Side-chain changes in a minibinder against an actinomycete Aha1-like domain

The starting design was a 65-residue minibinder whose helices and connecting loops lay against a largely helical face of the target, the Activator of Hsp90 ATPase homologue 1/2-like C-terminal domain-containing protein from Actinomycetes. All structures and binding effects described here were computed, and none is an experimental finding.

Target sequence: MDHLLSTALGASTRRSRDLLHPPERNERNGIMSETSETTETIGLRLQRQLAATPEEVFDAYTDAEKQKIWFSILDEEPGVVEIEVDLRVGGTQTAVWGPDRDTLFRETQTFLEIDRPNRLVTESTGSEPDGNSMTTHIVMTFEANDGGTLVTVEQTGFPTPEVRDFFETMAWVGGFDRLEVYLVRYAGA

Starting design: MTEQEKEDLKKLDEFIERFLENVDEGYDLIKKFVFLHPGRFASKPERKKKVEKFKKKIEEIDKKR

Folding the sequences together gives this model.
């Protein structure tokens, strides 16, 4: 645990070839060829049906004023929430949040591809209050389905399976639940 | 409760149980997310209850470590 956790935190902030993957080798003057042969990508794929059009879902996900509403919609005490969006390729959407000003998380998604309302590709960097960070690649699609939208998320680049499992079972579900409530209340307005 | 909500709760339970049985991998990072802002990751009432129990069990494990 300590070695893997320490490596994961350090690797997440720097995204180096890491001590975890090539633990059996000495990193001196040699070529790190094993990384090119069997590089593993830890990822998730999940889906969520939402009761709104692809345009409405896409816009709720990418519009700062809409995010400001749904980000904390189920929270009794949202604390600090600051959101900015520059929706263009090379732009970013950034959320800064936490229980108070001394404990702030940041997530910045850089837009790599924007095909409204069908598809969004981002590179997401999340950081902890103490400066550690993690960078992943996210592909989202928004397909008309059954009178609403089927959202598919593929996210890769997690440092460990445990962090991937946390996102799959907790982070995305929490976000989708909030987005779902928002869309039921405000879509079509 | 919808089928989606039932499946989400099942997967959350499975994650929590797996995490608690093998706490050495990813532990500190996930602990920070859960302790510092649990509401962000626990949305509906039943999920909030499970996250609170999860936090309590993590605290018990920390006392043993």
């Amino acid at each position: 645990m300590d070695h893997l956790l320490s490596t994961a935190l350090g690797a997440s902030t720097r995204r180096s070839r890491d001590l975890l993957h090539p633990p059996e080798r000495n990193e001196r003057n040699g070529i790190m060829s094993e990384t090119s042969e069997t590089t593993e990508t830890i990822g998730l794929r999940l889906q969520r049906q939402l009761a709104a059009t692809p345009e409405e879902v896409f816009d709720a996900y990418t519009d700062a004023e809409k995010q400001k509403i749904w980000f904390s919609i189920l929270d009794e005490e949202p604390g600090v929430v600051e959101i900015e969006v520059d929706l263009r390729v090379g732009g970013t959407q950034t959320a800064v949040w936490g229980p108070d000003r001394d404990t702030l998380f940041r997530e910045t998604q850089t837009f790599l591809e924007i095909d409204r309302p069908n598809r969004l590709v981002t590179e997401s960097t999340g950081s902890e209050p103490d400066g550690n960070s993690m960078t992943t690649h996210i592909v989202m699609t928004f397909e008309a389905n059954d009178g609403g939208t089927l959202v598919t998320v593929e996210q890769t680049g997690f440092p460990t399976p445990e962090v991937r499992d946390f996102f799959e079972t907790m982070a995305w579900v929490g976000g989708f639940d909030r987005l779902e409530v928002y869309l039921v209340r405000y879509a079509g307005a | 409760m919808t089928e989606q909500e039932k499946e989400d709760l099942k997967k959350l339970d499975e994650f929590i149980e797996r995490f608690l049985e093998n706490v050495d991998e990813g532990y500190d990072l996930i602990k920070k997310f859960v302790f510092l802002h649990p509401g962000r990751f626990a949305s509906k009432p039943e999920r909030k209850k499970k996250v609170e129990k999860f936090k309590k069990k993590i605290e018990e494990i920390d006392k043993k470590r």

Binder residues L12, F15, I30, F33 and F41 covered a hydrophobic patch around target F166 and M170. At the margins, binder D8, R18, K32 and K44 formed salt bridges. Changes below are numbered by binder position.

In this model, Y to F at position 27 with K to G at position 44 appeared to leave the binder worse at binding. Neither residue at 27, in helix 2, made steady contact. Loop residue K44 had paired with target D177 and E180, whereas glycine engaged nothing, and the binder's D8 lost its bridge to target R48. The missing charge pairs may explain the loss.

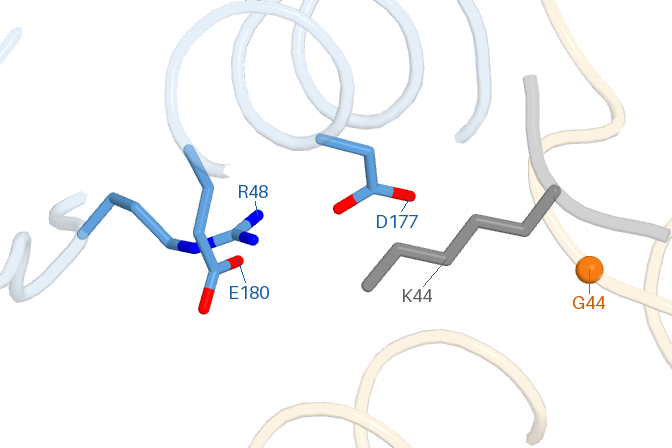
K to G at position 44 near target R48, D177 and E180, with the old side chain gray, the new orange and target residues blue. Dashes in these pictures mark polar contacts in a single prediction; only those that persist from model to model count as bonds in the text.

For E to S at position 25 with R to L at position 65, the predicted result was a large loss relative to the running best. Loop residue E25 had sat near the like-charged target E162, and terminal R65 had no steady contact. The variant could not be placed reliably, and the old contacts do not explain why.

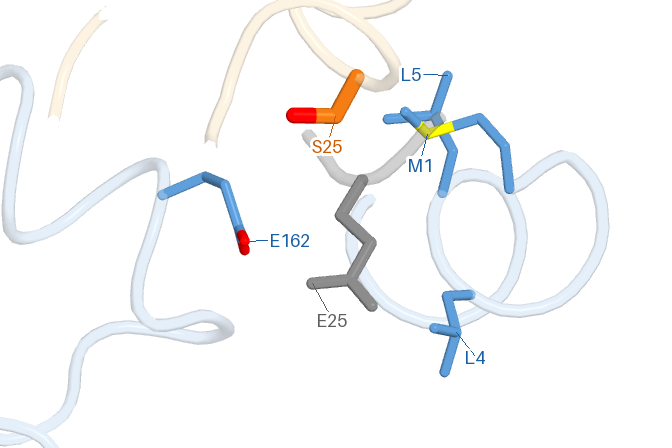
E to S at position 25, overlaid on the earlier pose, near target M1, L4, L5 and E162.

By the model's reckoning, D to L at position 24 with K to M at position 44 gave a much weaker binder. Its placement was uncertain. Loop residue D24 had no steady target partner, but methionine, though similar to lysine in length, cannot form salt bridges with target D177 and E180.

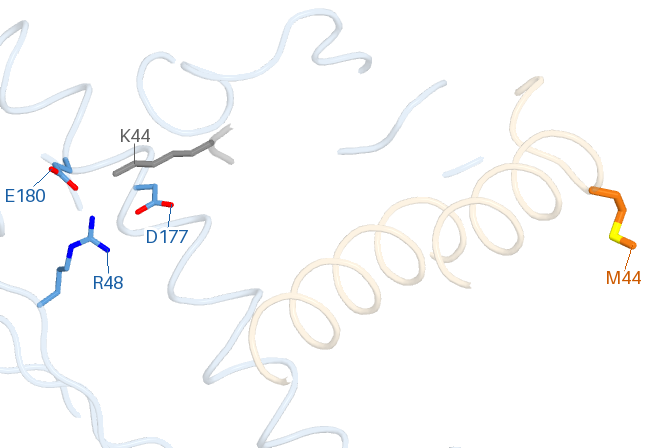
K to M at position 44, overlaid on the earlier pose, near target R48, D177 and E180.

With D to A at position 24 and L to M at position 36, predicted affinity came out behind the running best. L36, in helix 2, had rested on target T103 and F105. No dependable pose emerged, so the effects of a more flexible side chain there and a lost loop charge remained unresolved.

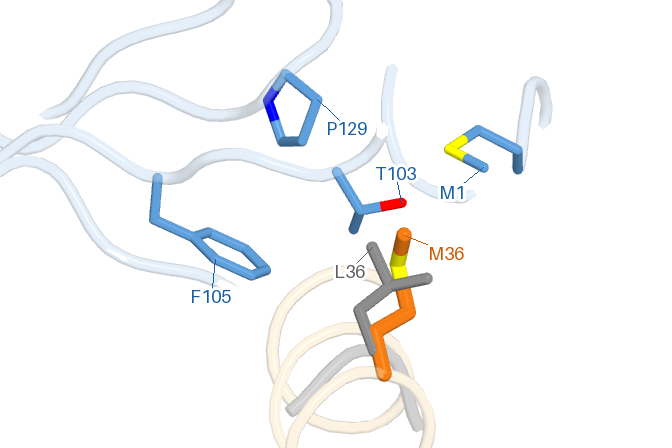
L to M at position 36, near target M1, T103, F105 and P129.

Introducing R to F at position 40 and K to H at position 48 brought a steep decline in predicted binding. Loop residue R40 had lain against target F71 and W97, while K48, in helix 3, only grazed target L74. A rigid ring may fit poorly at either site, but the pose was too uncertain to tell.

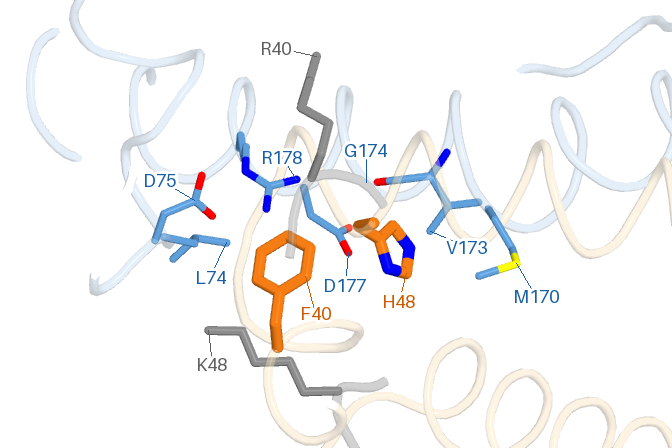
R to F at position 40 and K to H at position 48, overlaid on the earlier pose, with target residues including L74, D75 and R178.

K to Q at position 11 with S to Q at position 43 appeared, in this model, to make binding far worse. K11, in helix 1, had only brushed target T169, while loop residue S43 had hydrogen-bonded to target D177. Glutamine may have been too long for the latter site, although no reliable pose was available to show this.

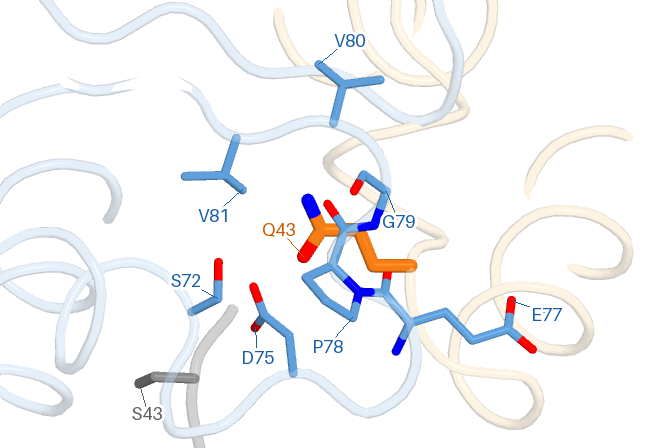
S to Q at position 43, overlaid on the earlier pose, with target residues including S72, D75 and E77.

For G to N at position 26 with F to H at position 41, the computed result was a large gain. N26, in helix 2, just reached target E162, where glycine had made no steady contact. In the loop, H41 kept phenylalanine's contacts with target F166 and M170 but not A171. Binder V34 and V51 now met F166 and M170 respectively, although the D8 salt bridge disappeared. Repacking around the patch may have helped, but neither change was tested alone. Both were carried forward as the running best.

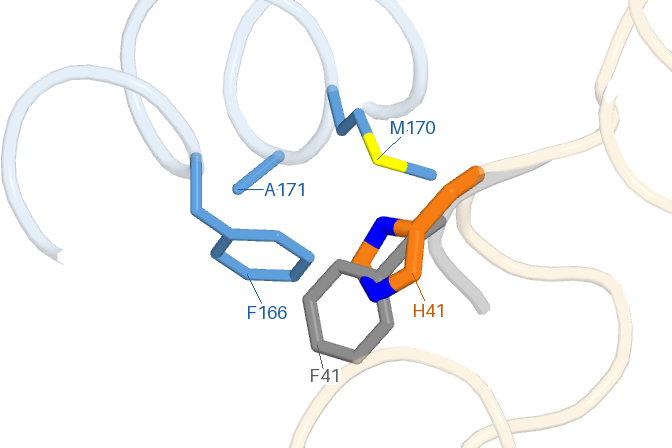
F to H at position 41, near target F166, M170 and A171.

The model rated K to Y at position 32 with H to F at position 37 weaker than the running best. In helix 2, tyrosine replaced lysine's salt bridges to target E128 and D130 with hydrogen bonds. Loop residue H37 had skimmed target W97, whereas F37 lay against T7, W97 and F105. The binder shifted and its V34 left target F166, suggesting that the new contacts did not repay the lost charge pairing and packing.

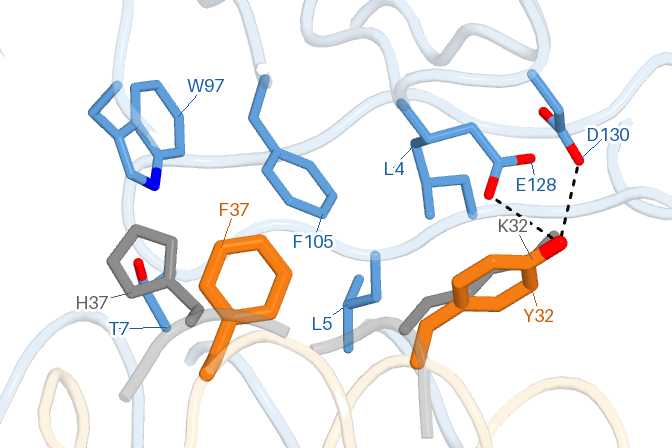
K to Y at position 32 and H to F at position 37, with target residues including W97, F105, E128 and D130.

With L to N at position 36 and R to K at position 40, predicted affinity came out about even. N36 touched target F105 as leucine had. K40 lost arginine's contact with target W97 but added a salt bridge to D75 and a hydrogen bond to the F71 backbone, perhaps an even trade. The running best was unchanged.

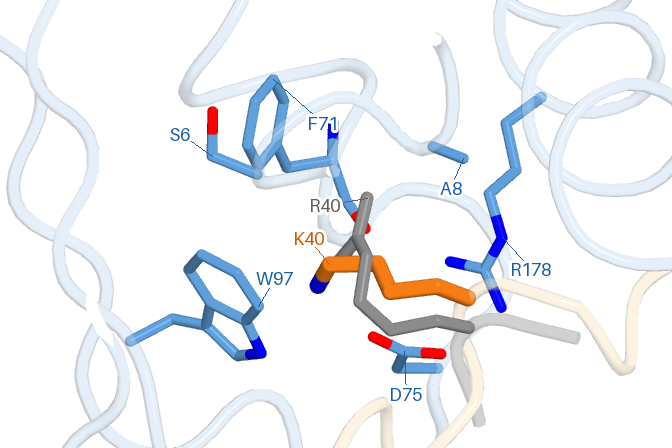
R to K at position 40, with target residues including F71, D75, W97 and R178.

Introducing L to A at position 12 and R to D at position 40 produced no clear shift in predicted binding. In helix 1, alanine scarcely reached target M170, which leucine had covered, and D40 abandoned arginine's contacts. Binder K11 and I30 gained contacts with target T169 and E162, possibly compensating. Neither change was kept.

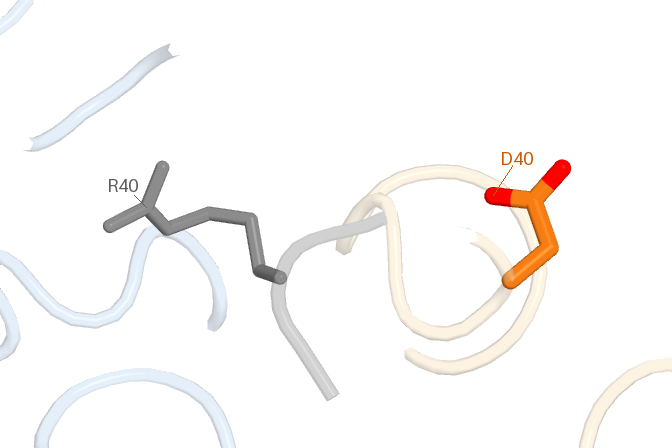
R to D at position 40, with the old binder overlaid on the new pose and no target residue near enough to draw.

In this model, L to N at position 36 with H to Y at position 37 appeared to improve binding. N36 stayed against target F105 and gained a backbone hydrogen bond to W97. Where histidine had skimmed W97, Y37 settled onto target F166, M170 and A171. Since N36 had appeared in a neutral pair, the large ring on this hydrophobic patch was the likelier contributor, though not an isolated one. This variant became the running best.

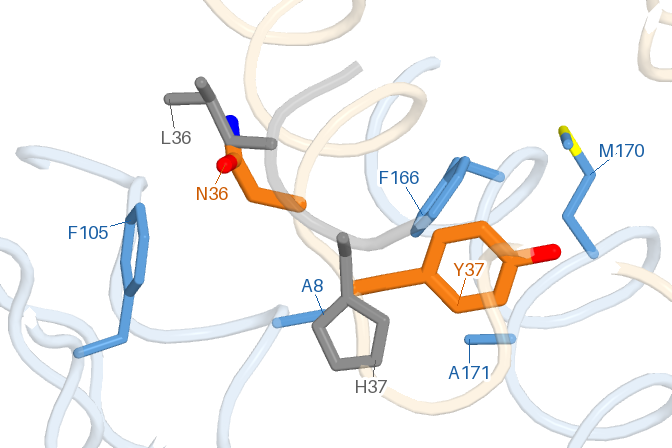
H to Y at position 37 and L to N at position 36, with the old binder overlaid on the new pose, near target F105, F166, M170 and A171.

For D to F at position 8 with F to Y at position 15, both in helix 1, the predicted result was a large loss. D8 had touched target V173, and F15 had spanned D165, F166, T169 and M170. An added hydroxyl may be hard to accommodate there, but the complex was too uncertain to assign a cause.

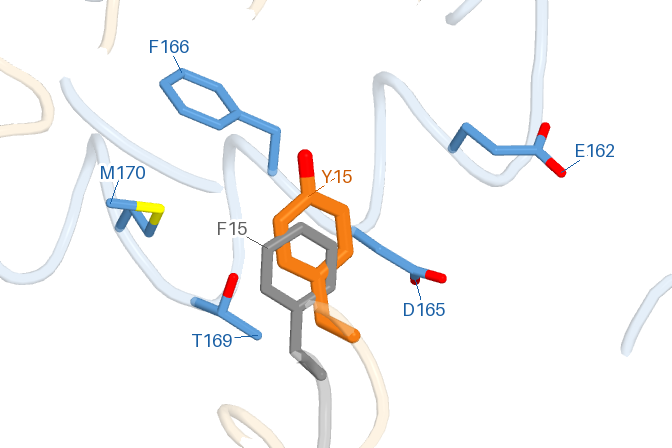
F to Y at position 15, near target E162, D165, F166, T169 and M170.

By the model's reckoning, K to R at position 11 with N to Q at position 26 gave a far weaker binder. Arginine, like lysine, only brushed target T169. In the running best, N26 hydrogen-bonded to target E162. The longer glutamine touched T160 and E162 without that bond, suggesting that reach mattered.

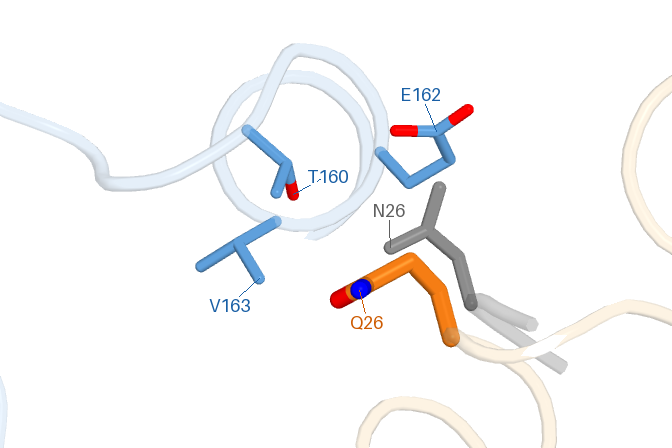
N to Q at position 26, near target T160, E162 and V163.

With Q to E at position 4 and Y to H at position 37, predicted affinity fell far behind. In helix 1, E4 lost glutamine's faint contact with target Q47 and R48. H37 retained target F166 and A171 but not M170, and binder K44 no longer lay against target D177. The smaller ring may have covered the patch less well.

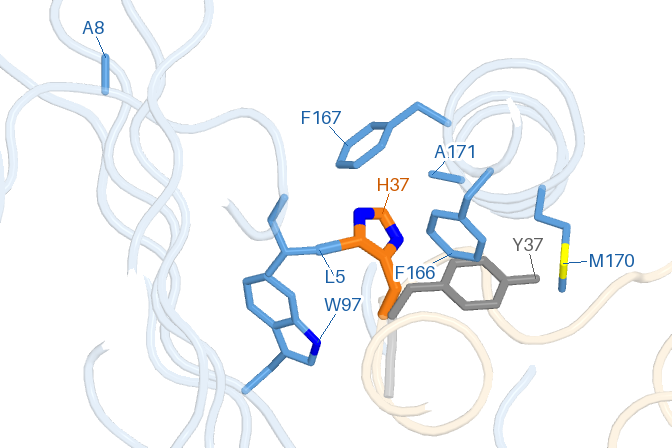
Y to H at position 37, with target residues including F166, M170 and A171.

Introducing N to S at position 26 and R to Q at position 40 brought a decline in predicted binding. Serine touched target E162 but, like glutamine, lacked asparagine's hydrogen bond. Q40 met target M170, whereas R40 had by now only grazed W97 and R178. Binder N36 also lost its bond to W97, so either missing hydrogen bond could have contributed.

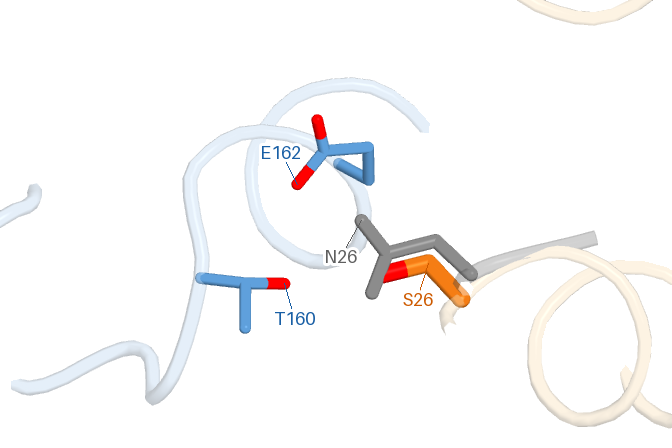
N to S at position 26, near target T160 and E162.

In this model, R to Y at position 47 with V to T at position 51 appeared to leave binding much worse. Both helix 3 positions kept their target contacts, 47 with the T169 backbone and V173, and 51 with M170. However, the pose shifted, breaking the links from binder K32 to target D130 and from binder N36 to target W97. A bulky ring or a polar group beside the patch may have displaced the binder.

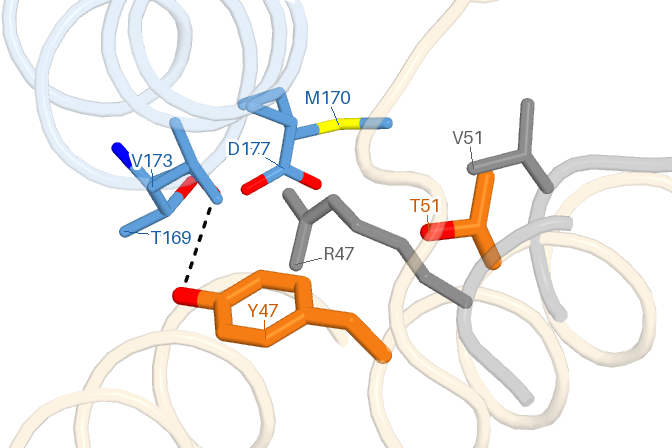
R to Y at position 47 and V to T at position 51, near target T169, M170, V173 and D177.

The best design overall carried G to N at position 26, L to N at position 36, H to Y at position 37 and F to H at position 41. It was predicted to bind far better than the start, with a confidently modelled interface.

Final design: MTEQEKEDLKKLDEFIERFLENVDENYDLIKKFVFNYPGRHASKPERKKKVEKFKKKIEEIDKKR

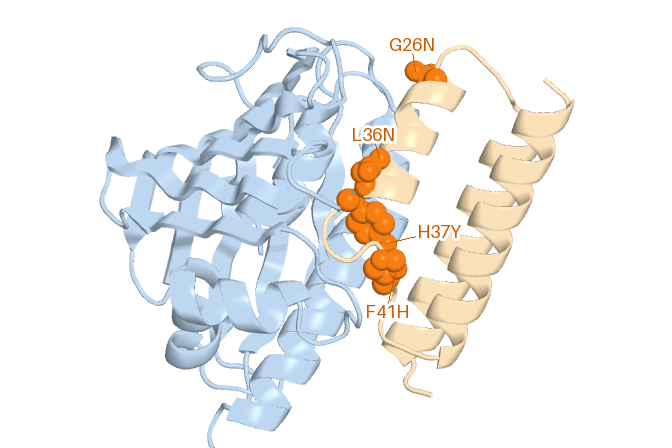
The final complex, with the target pale blue, the binder pale orange and side chains differing from the start as orange spheres.

Bearing in mind that changes were always paired, the predictions favor covering target F166 and M170 with aromatic residues at binder positions 15, 33 and 37, tyrosine in particular at 37, supported by nonpolar I30, V34, V51 and F54. At the rim, they favor asparagine at 26 for target E162 and at 36 beside target W97 and F105, and positive side chains at 18, 32 and 44 facing target D165, E128/D130 and D177/E180 respectively. Binder R47 anchored to the target T169 backbone, while position 40 tolerated either charge in the pairs tried. The predictions argue against neutralizing 32 or 44, lengthening or shortening 26, shrinking 37, or adding hydroxyls at 15 or 51 beside the hydrophobic patch.